Student: The target is a DUF4440 domain-containing protein from Sphingomonas: MTPAESAIRTARLHWNAAISAGDVEGVVGPITRDCVLVPAGGEPLVGRPAIVRAWRRLLAEGGRFVREVERVEAGEGVAAEIGRWRSDAGLAGTYFAEWREGGEGWRCSRELYVQLEG

The starting nanobody is: QVQLVESGGGLVQAGGSLRLSCAASGFTISKYATHWYRQAPGKEREWVAAISRSGDRTHYADSVKGRFTISRDNAKNTVYLQMNSLKPEDTAVYYCNVRKGILGSPEDDYWGQGTQVTVSS

Here is the predicted structure of the unmutated complex.
């Protein structure tokens, strides 16, 4: 496992823990300022403020989900991640993410969700 | 056309019960998780309860736990909210909401028109 892959898997583990705890600050910390999140069945969320609003809504409604990393491919300062996600409301699917390495470590810059179940 | 229609609201005395229905037309509700929201006059809309598409998982706001039960009958394309031990604080317009996925904006959801629940002391 490369150092980049290890760092990204660790970041995702901490991110999942923040979601489980309903910790909004921990949930939005791993993203870049210009992050784009494409939710299943909705319009793209462009930038941190839109993504923060979506997370606050989900967590306030008691929603929880986990992401399970299947594969990370790291290049120079950029990485791609593929995985599966599952919610406690019976939704599930796959996701793709792009990570960028900066001065404070790796942060997620793109995340796209595909719903396959639920 | 896609519609959610709430019914079953009305006037009830404190301690009473009501059962709300949310009937879907123009789409299959069993493909989606469904939520109930409520909005009292002059207040923000607040989340009340959620049910998974199969019905095997339910979630409730703390203010209604133990008193309200969300359920679904997918063959009838309908979700229900059984409200027991009603309090004046439960007075609100109740809305049915269908989330099409995770992390979407509220503007991407399907919403019903609402049904009024009034609980008198």
């Amino acid at each position: 496992m490369t150092p980049a892959e290890s760092a990204i898997r660790t970041a995702r583990l901490h991110w999942n823990a923040a979601i489980s705890a309903g910790d909004v600050e921990g949930v939005v910390g791993p993203i870049t300022r210009d992050c784009v999140l494409v939710p299943a069945g909705g319009e793209p969320l462009v930038g941190r403020p839109a993504i923060v609003r979506a997370w606050r809504r989900l967590l306030a409604e008691g929603g929880r989900f986990v992401r399970e990393v299947e594969r990370v491919e790291a290049g120079e300062g950029v990485a791609a991640e593929i995985g599966r996600w599952r919610s406690d409301a019976g939704l599930a699917g796959t996701y793709f993410a792009e990570w960028r390495e900066g001065g404070e470590g790796w942060r997620c810059s793109r995340e796209l969700y595909v719903q396959l179940e639920g | 056309q896609v519609q959610l229609v709430e019914s079953g609201g009305g006037l009830v005395q404190a301690g009473g019960s009501l059962r709300l229905s949310c009937a879907a037309s123009g789409f299959t509700i069993s493909k989606y998780a469904t939520h109930w929201y409520r909005q009292a006059p002059g207040k923000e809309r607040e989340w009340v309860a959620a049910i998974s598409r199969s019905g095997d998982r339910t979630h409730y706001a703390d203010s209604v736990k133990g008193r309200f039960t969300i359920s679904r009958d997918n063959a009838k394309n309908t979700v229900y909210l059984q409200m027991n031990s009603l309090k004046p604080e439960d007075t609100a317009v109740y809305y049915c909401n269908v989330r099409k996925g995770i992390l979407g904006s509220p503007e991407d959801d399907y919403w019903g028109q609402g049904t009024q629940v009034t609980v008198s002391s």

Where is the site?

Tutor: It spans the target's helix around A54–E61, loop P39–V46, the D88–L91 region and strand residues including L37, F65, W85 and Y113. Numbering is sequential along each chain, with no antibody scheme. Every structure and binding outcome here is a computer prediction, not a measurement.

Student: Each step mutates the parent, the best binder so far. What does L103F do in CDR3?

Tutor: The starting binder has no reliable placement, so L103 has no assignable contacts. The mutant is predicted to bind worse and is also unplaced, leaving the cause open.

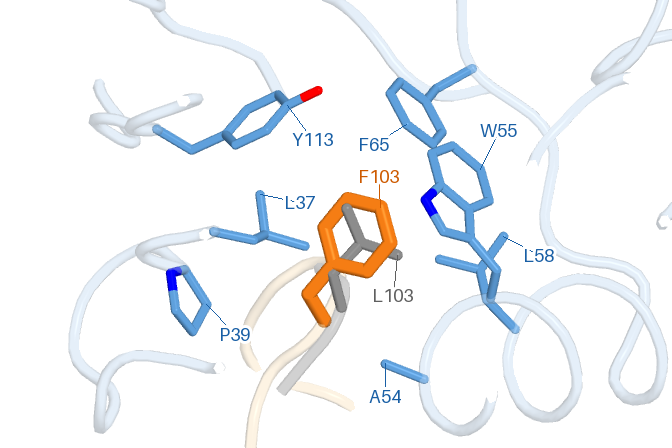
L103F near target L37, W55 and F65, with the old side chain gray, the new orange and target residues blue. The close-ups each come from a single predicted structure, whose polar contacts are dashed; the discussion ignores those that don't recur across predictions.

Student: And R57E/G104P, in CDR2 and CDR3?

Tutor: Neither original residue has known partners. This charge reversal and backbone stiffening come out behind in the prediction, with no settled pose.

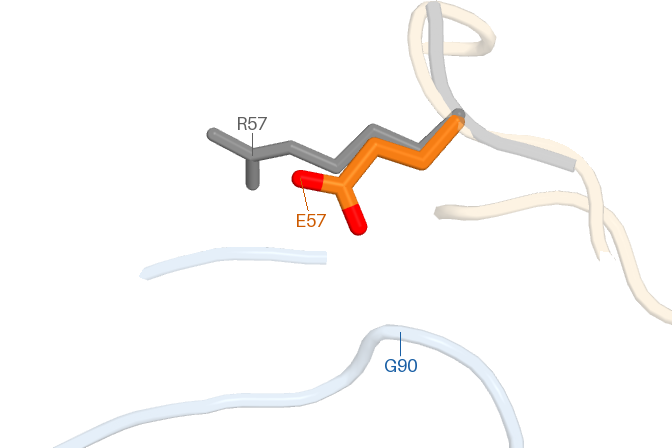
R57E near target G90, with the old binder overlaid on the new pose.

Student: What about N97T/R99Y in CDR3?

Tutor: Their contacts in the parent are unknown too. Predicted affinity is lower, and the placement stays uncertain.

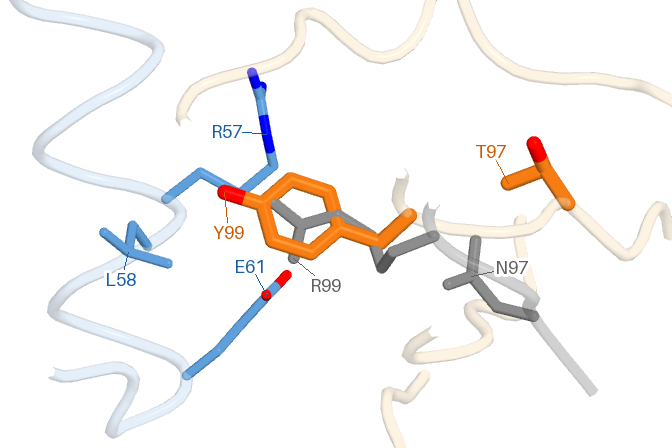
N97T/R99Y near target R57, L58 and E61.

Student: R53H, in CDR2?

Tutor: R53 has no defined partner, and predicted binding is about unchanged. A pose does emerge, with histidine against target A89 and G90, hydrogen bonding to the G90 backbone. Still, the parent stays.

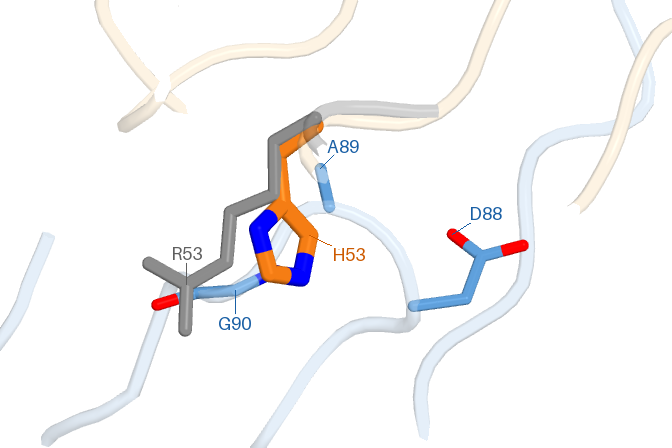
R53H near target D88, A89 and G90, with the old binder overlaid on the new pose.

Student: How does L103P/G104E fare?

Tutor: Starting from the same unplaced loop, it is a poorer predicted binder. No trustworthy contacts explain why.

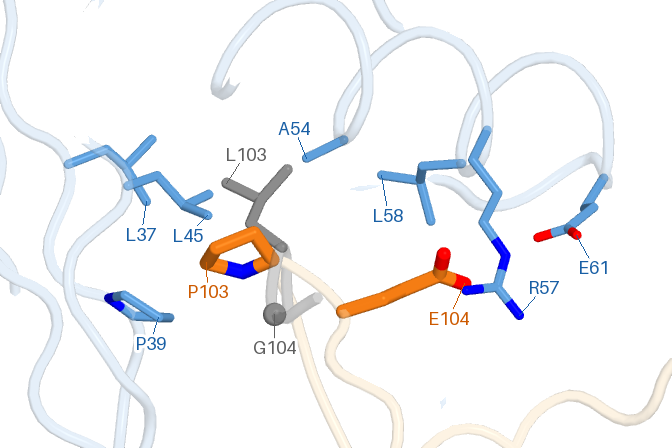
L103P/G104E near target L37, P39 and R57.

Student: And I102D/L103Y?

Tutor: These CDR3 residues lack assigned partners, and the mutant is predicted to bind worse. Making a greasy pair more polar may be costly, but no firm pose supports that.

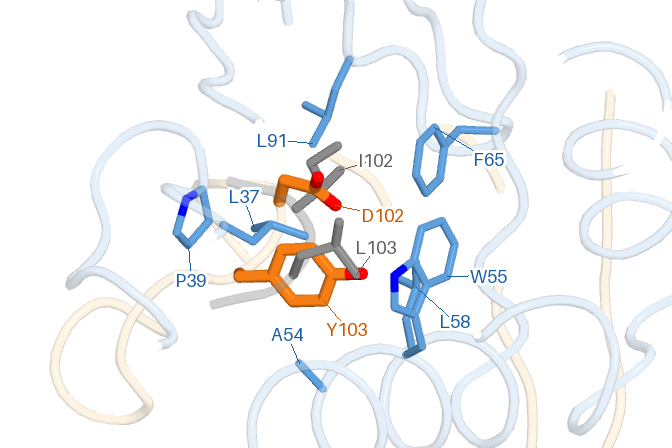
I102D/L103Y near target W55, L58 and F65.

Student: What of R99E/D109Y?

Tutor: Both CDR3 charges have unknown partners. The prediction puts this mutant behind, again without a dependable pose.

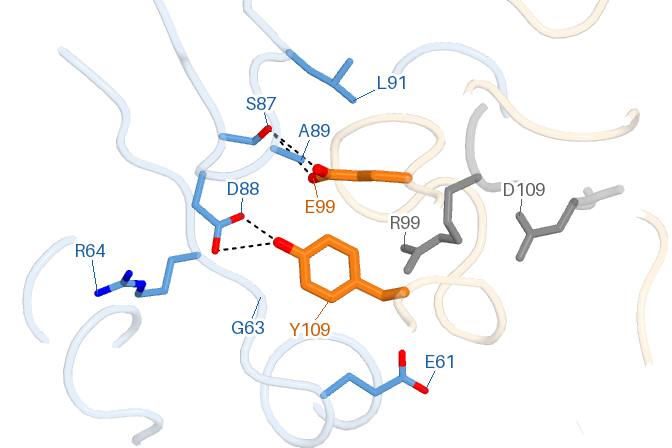
R99E/D109Y near target E61, R64 and D88.

Student: L103F/P106G?

Tutor: Neither has established contacts. Predicted affinity falls, and the pose remains unresolved. Adding a flexible glycine does not rescue F103.

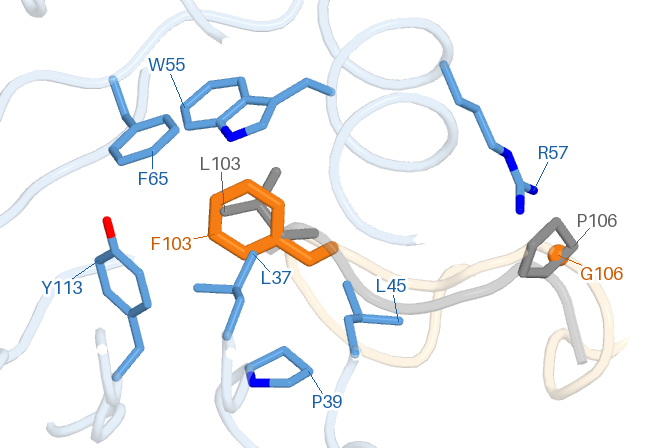
L103F/P106G near target L37, L45 and R57.

Student: What happens with R53G/G104T?

Tutor: Both start without defined contacts. The mutant is predicted to bind better and becomes the parent. G53 only grazes target A89, while T104 rests on target P39 and makes a backbone hydrogen bond to target R57. Threonine may anchor CDR3, though neither mutation is tested alone.

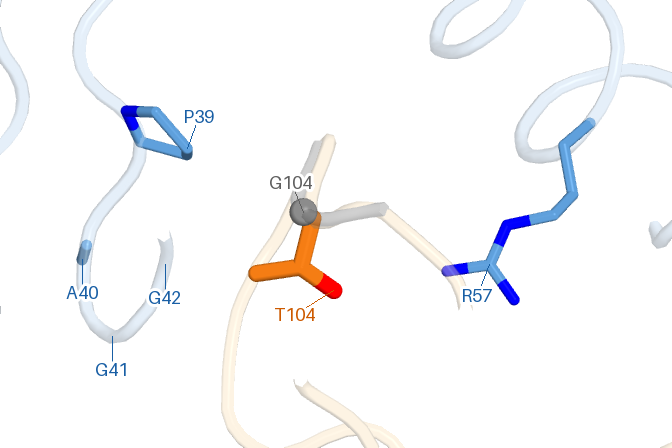
G104T near target P39, G41 and R57.

Student: Then R57V?

Tutor: Binder R57 lies against target D88 and forms a salt bridge with it, but sits near the positive target R64. Valine comes out ahead in the prediction and is kept. It still touches D88, so a small neutral side chain may preserve the fit while avoiding repulsion from either charge.

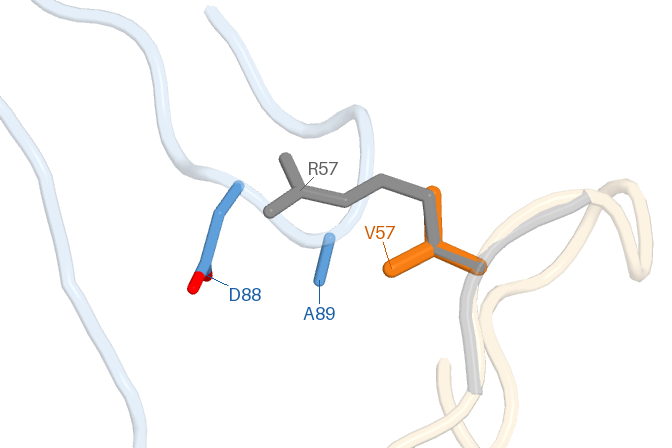
R57V near target D88 and A89, with the old binder overlaid on the new pose.

Student: And T104R/D108S in CDR3?

Tutor: T104 touches target P39 and hydrogen bonds twice to target R57. D108 contacts target G42 and bonds to the E43 backbone, despite their like charges. Predicted affinity is far lower, and the pose becomes unreliable. Arginine may crowd the site or repel target R57, but losing the aspartate could also matter.

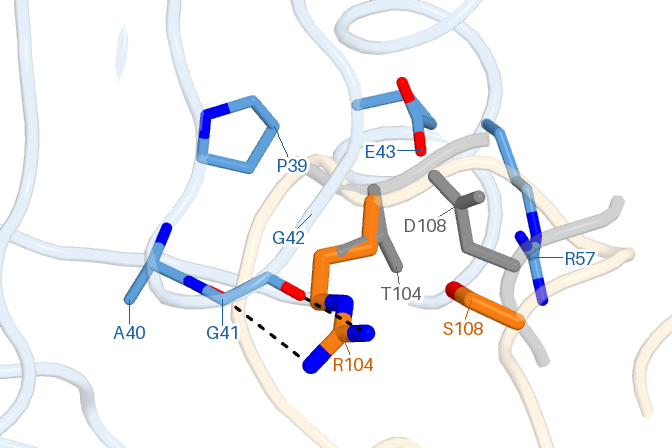
T104R/D108S near target P39, E43 and R57.

Student: What about G53R/S105R?

Tutor: G53 has no stable contact, and S105 in CDR3 just brushes target L45 and R57. This is a better predicted binder, and the new parent. The restored R53 hydrogen bonds to the backbones of target A89 and G90 and lies along G90, L91 and G118. R105 reaches target E43 and L45. Both long side chains add contact, so either could contribute.

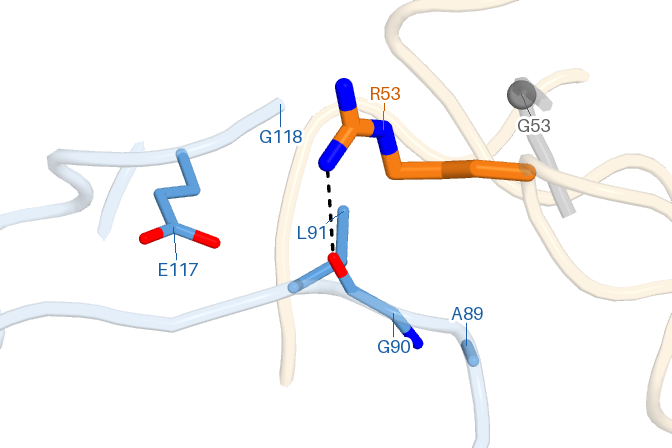
G53R near target A89, G90, L91 and G118.

Student: K31R/T104G?

Tutor: K31, in CDR1, skims target L91 and G118, while T104 still holds target P39 and R57. The mutant falls far behind in the prediction. R31 only grazes G118. G104 keeps the backbone bond but loses the other bond and the P39 contact. Binder L103 gains target Y113, while R53 stops packing against target G90. Losing threonine's anchor is the likelier cause, though it is not isolated.

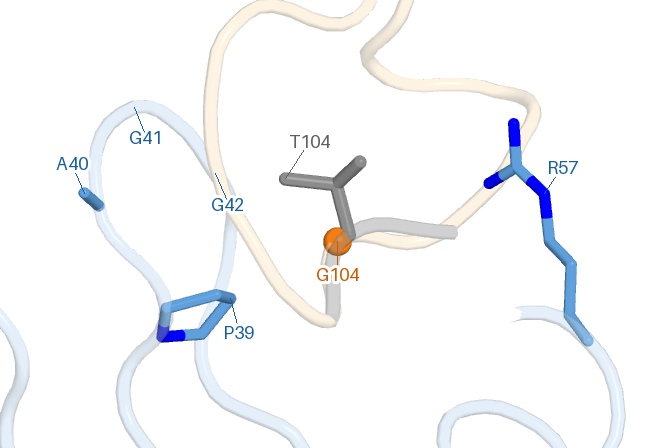
T104G near target P39, G41 and R57.

Student: How about K100L/E107D in CDR3?

Tutor: K100 lightly touches target G41 and Q115, and E107 has no lasting partner. Predicted affinity is higher, so both mutations carry forward. L100 makes a backbone hydrogen bond to Q115, D107 remains free, and R105 loses target E43. A backbone bond needs no leucine, so the benefit may come indirectly from loop shape.

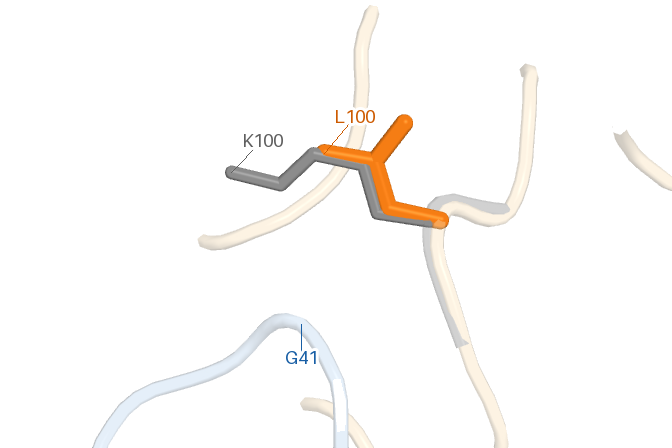
K100L near target G41.

Student: And R99P/L103F?

Tutor: R99 forms a salt bridge with target E61 and leans on target R57 despite their shared charge. L103 nestles among target L37, A54, W55, L58 and F65. The mutant is predicted to bind far worse, with no reliable pose. Proline cannot make that bridge, and phenylalanine may overfill the pocket, consistent with L103F's earlier result alone.

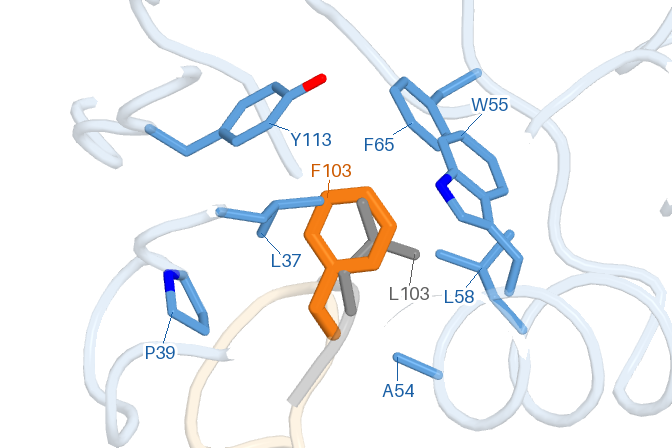
L103F near target L37, A54, W55, L58 and F65.

Student: What does D109G do?

Tutor: It removes a salt bridge to target R57, yet predicted affinity is about level, and the parent stays. G109 has no steady partner. Binder R99 and T104 also lose their packing and hydrogen bonds, respectively, with that arginine, while T104 gains target G42. This network seems dispensable or compensated.

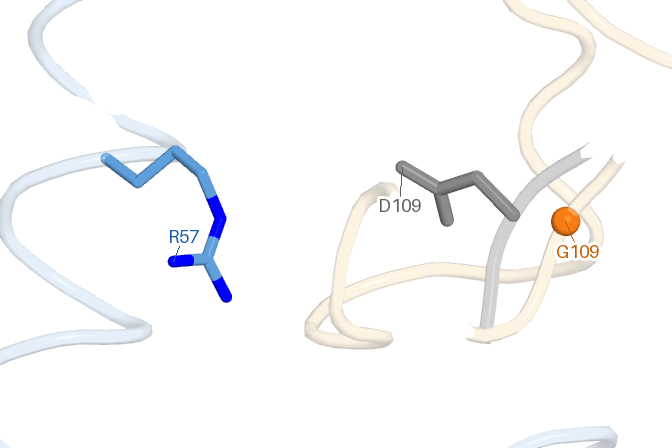
D109G near target R57.

Student: R53V/R99K?

Tutor: R53 spans target A89–L91 and G118, and R99 contacts target E61 and R57. The result is a far poorer predicted binder. V53 still touches A89 and G90 and keeps the A89 bond, but loses the G90 bond, L91 and G118. K99 keeps the salt bridge but no longer packs against R57. Binder Y37 gains a bond to target R57, while L100 and T104 each lose one to the target. Arginine's reach may matter at either position.

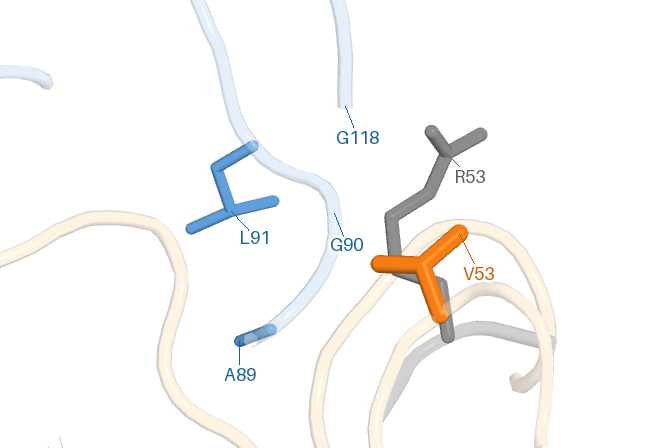
R53V near target A89, G90, L91 and G118.

Student: Which design is best overall?

Tutor: The one carrying R57V/K100L/G104T/S105R/E107D, with R53 restored. It has a confident modelled interface and is predicted to bind far better than the start: QVQLVESGGGLVQAGGSLRLSCAASGFTISKYATHWYRQAPGKEREWVAAISRSGDVTHYADSVKGRFTISRDNAKNTVYLQMNSLKPEDTAVYYCNVRLGILTRPDDDYWGQGTQVTVSS

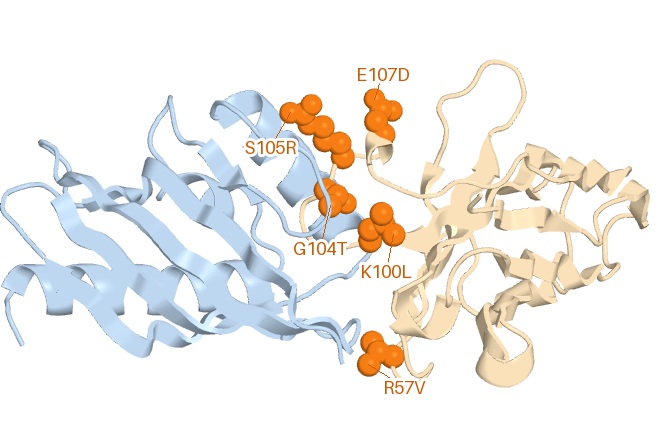
The final complex, with the target pale blue, the binder pale orange and side chains that differ from the start as orange spheres.

Student: So what does this target want from a binder?

Tutor: The predictions favor an aliphatic CDR3 tip, with binder I102 against target F65, W85 and Y113, and L103 in the neighboring hydrophobic pocket. Next come a small, polar T104 on target P39, a long R105 over target L45, and D108 bonding to the target's E43 backbone. The favored loop also has L100 and D107, for less clear reasons.

Target E61 takes a salt bridge from binder R99 and a hydrogen bond from framework Y37, with H35 and W47 alongside. In CDR2, the predictions favor a long R53 along target A89–L91 and a small neutral V57 beside target D88, which binder H59 also bonds.

They disfavor phenylalanine at binder position 103. With less certainty, because those mutations come in pairs, they also argue against an acidic 102, replacing R99, and glycine, proline or a charge at 104.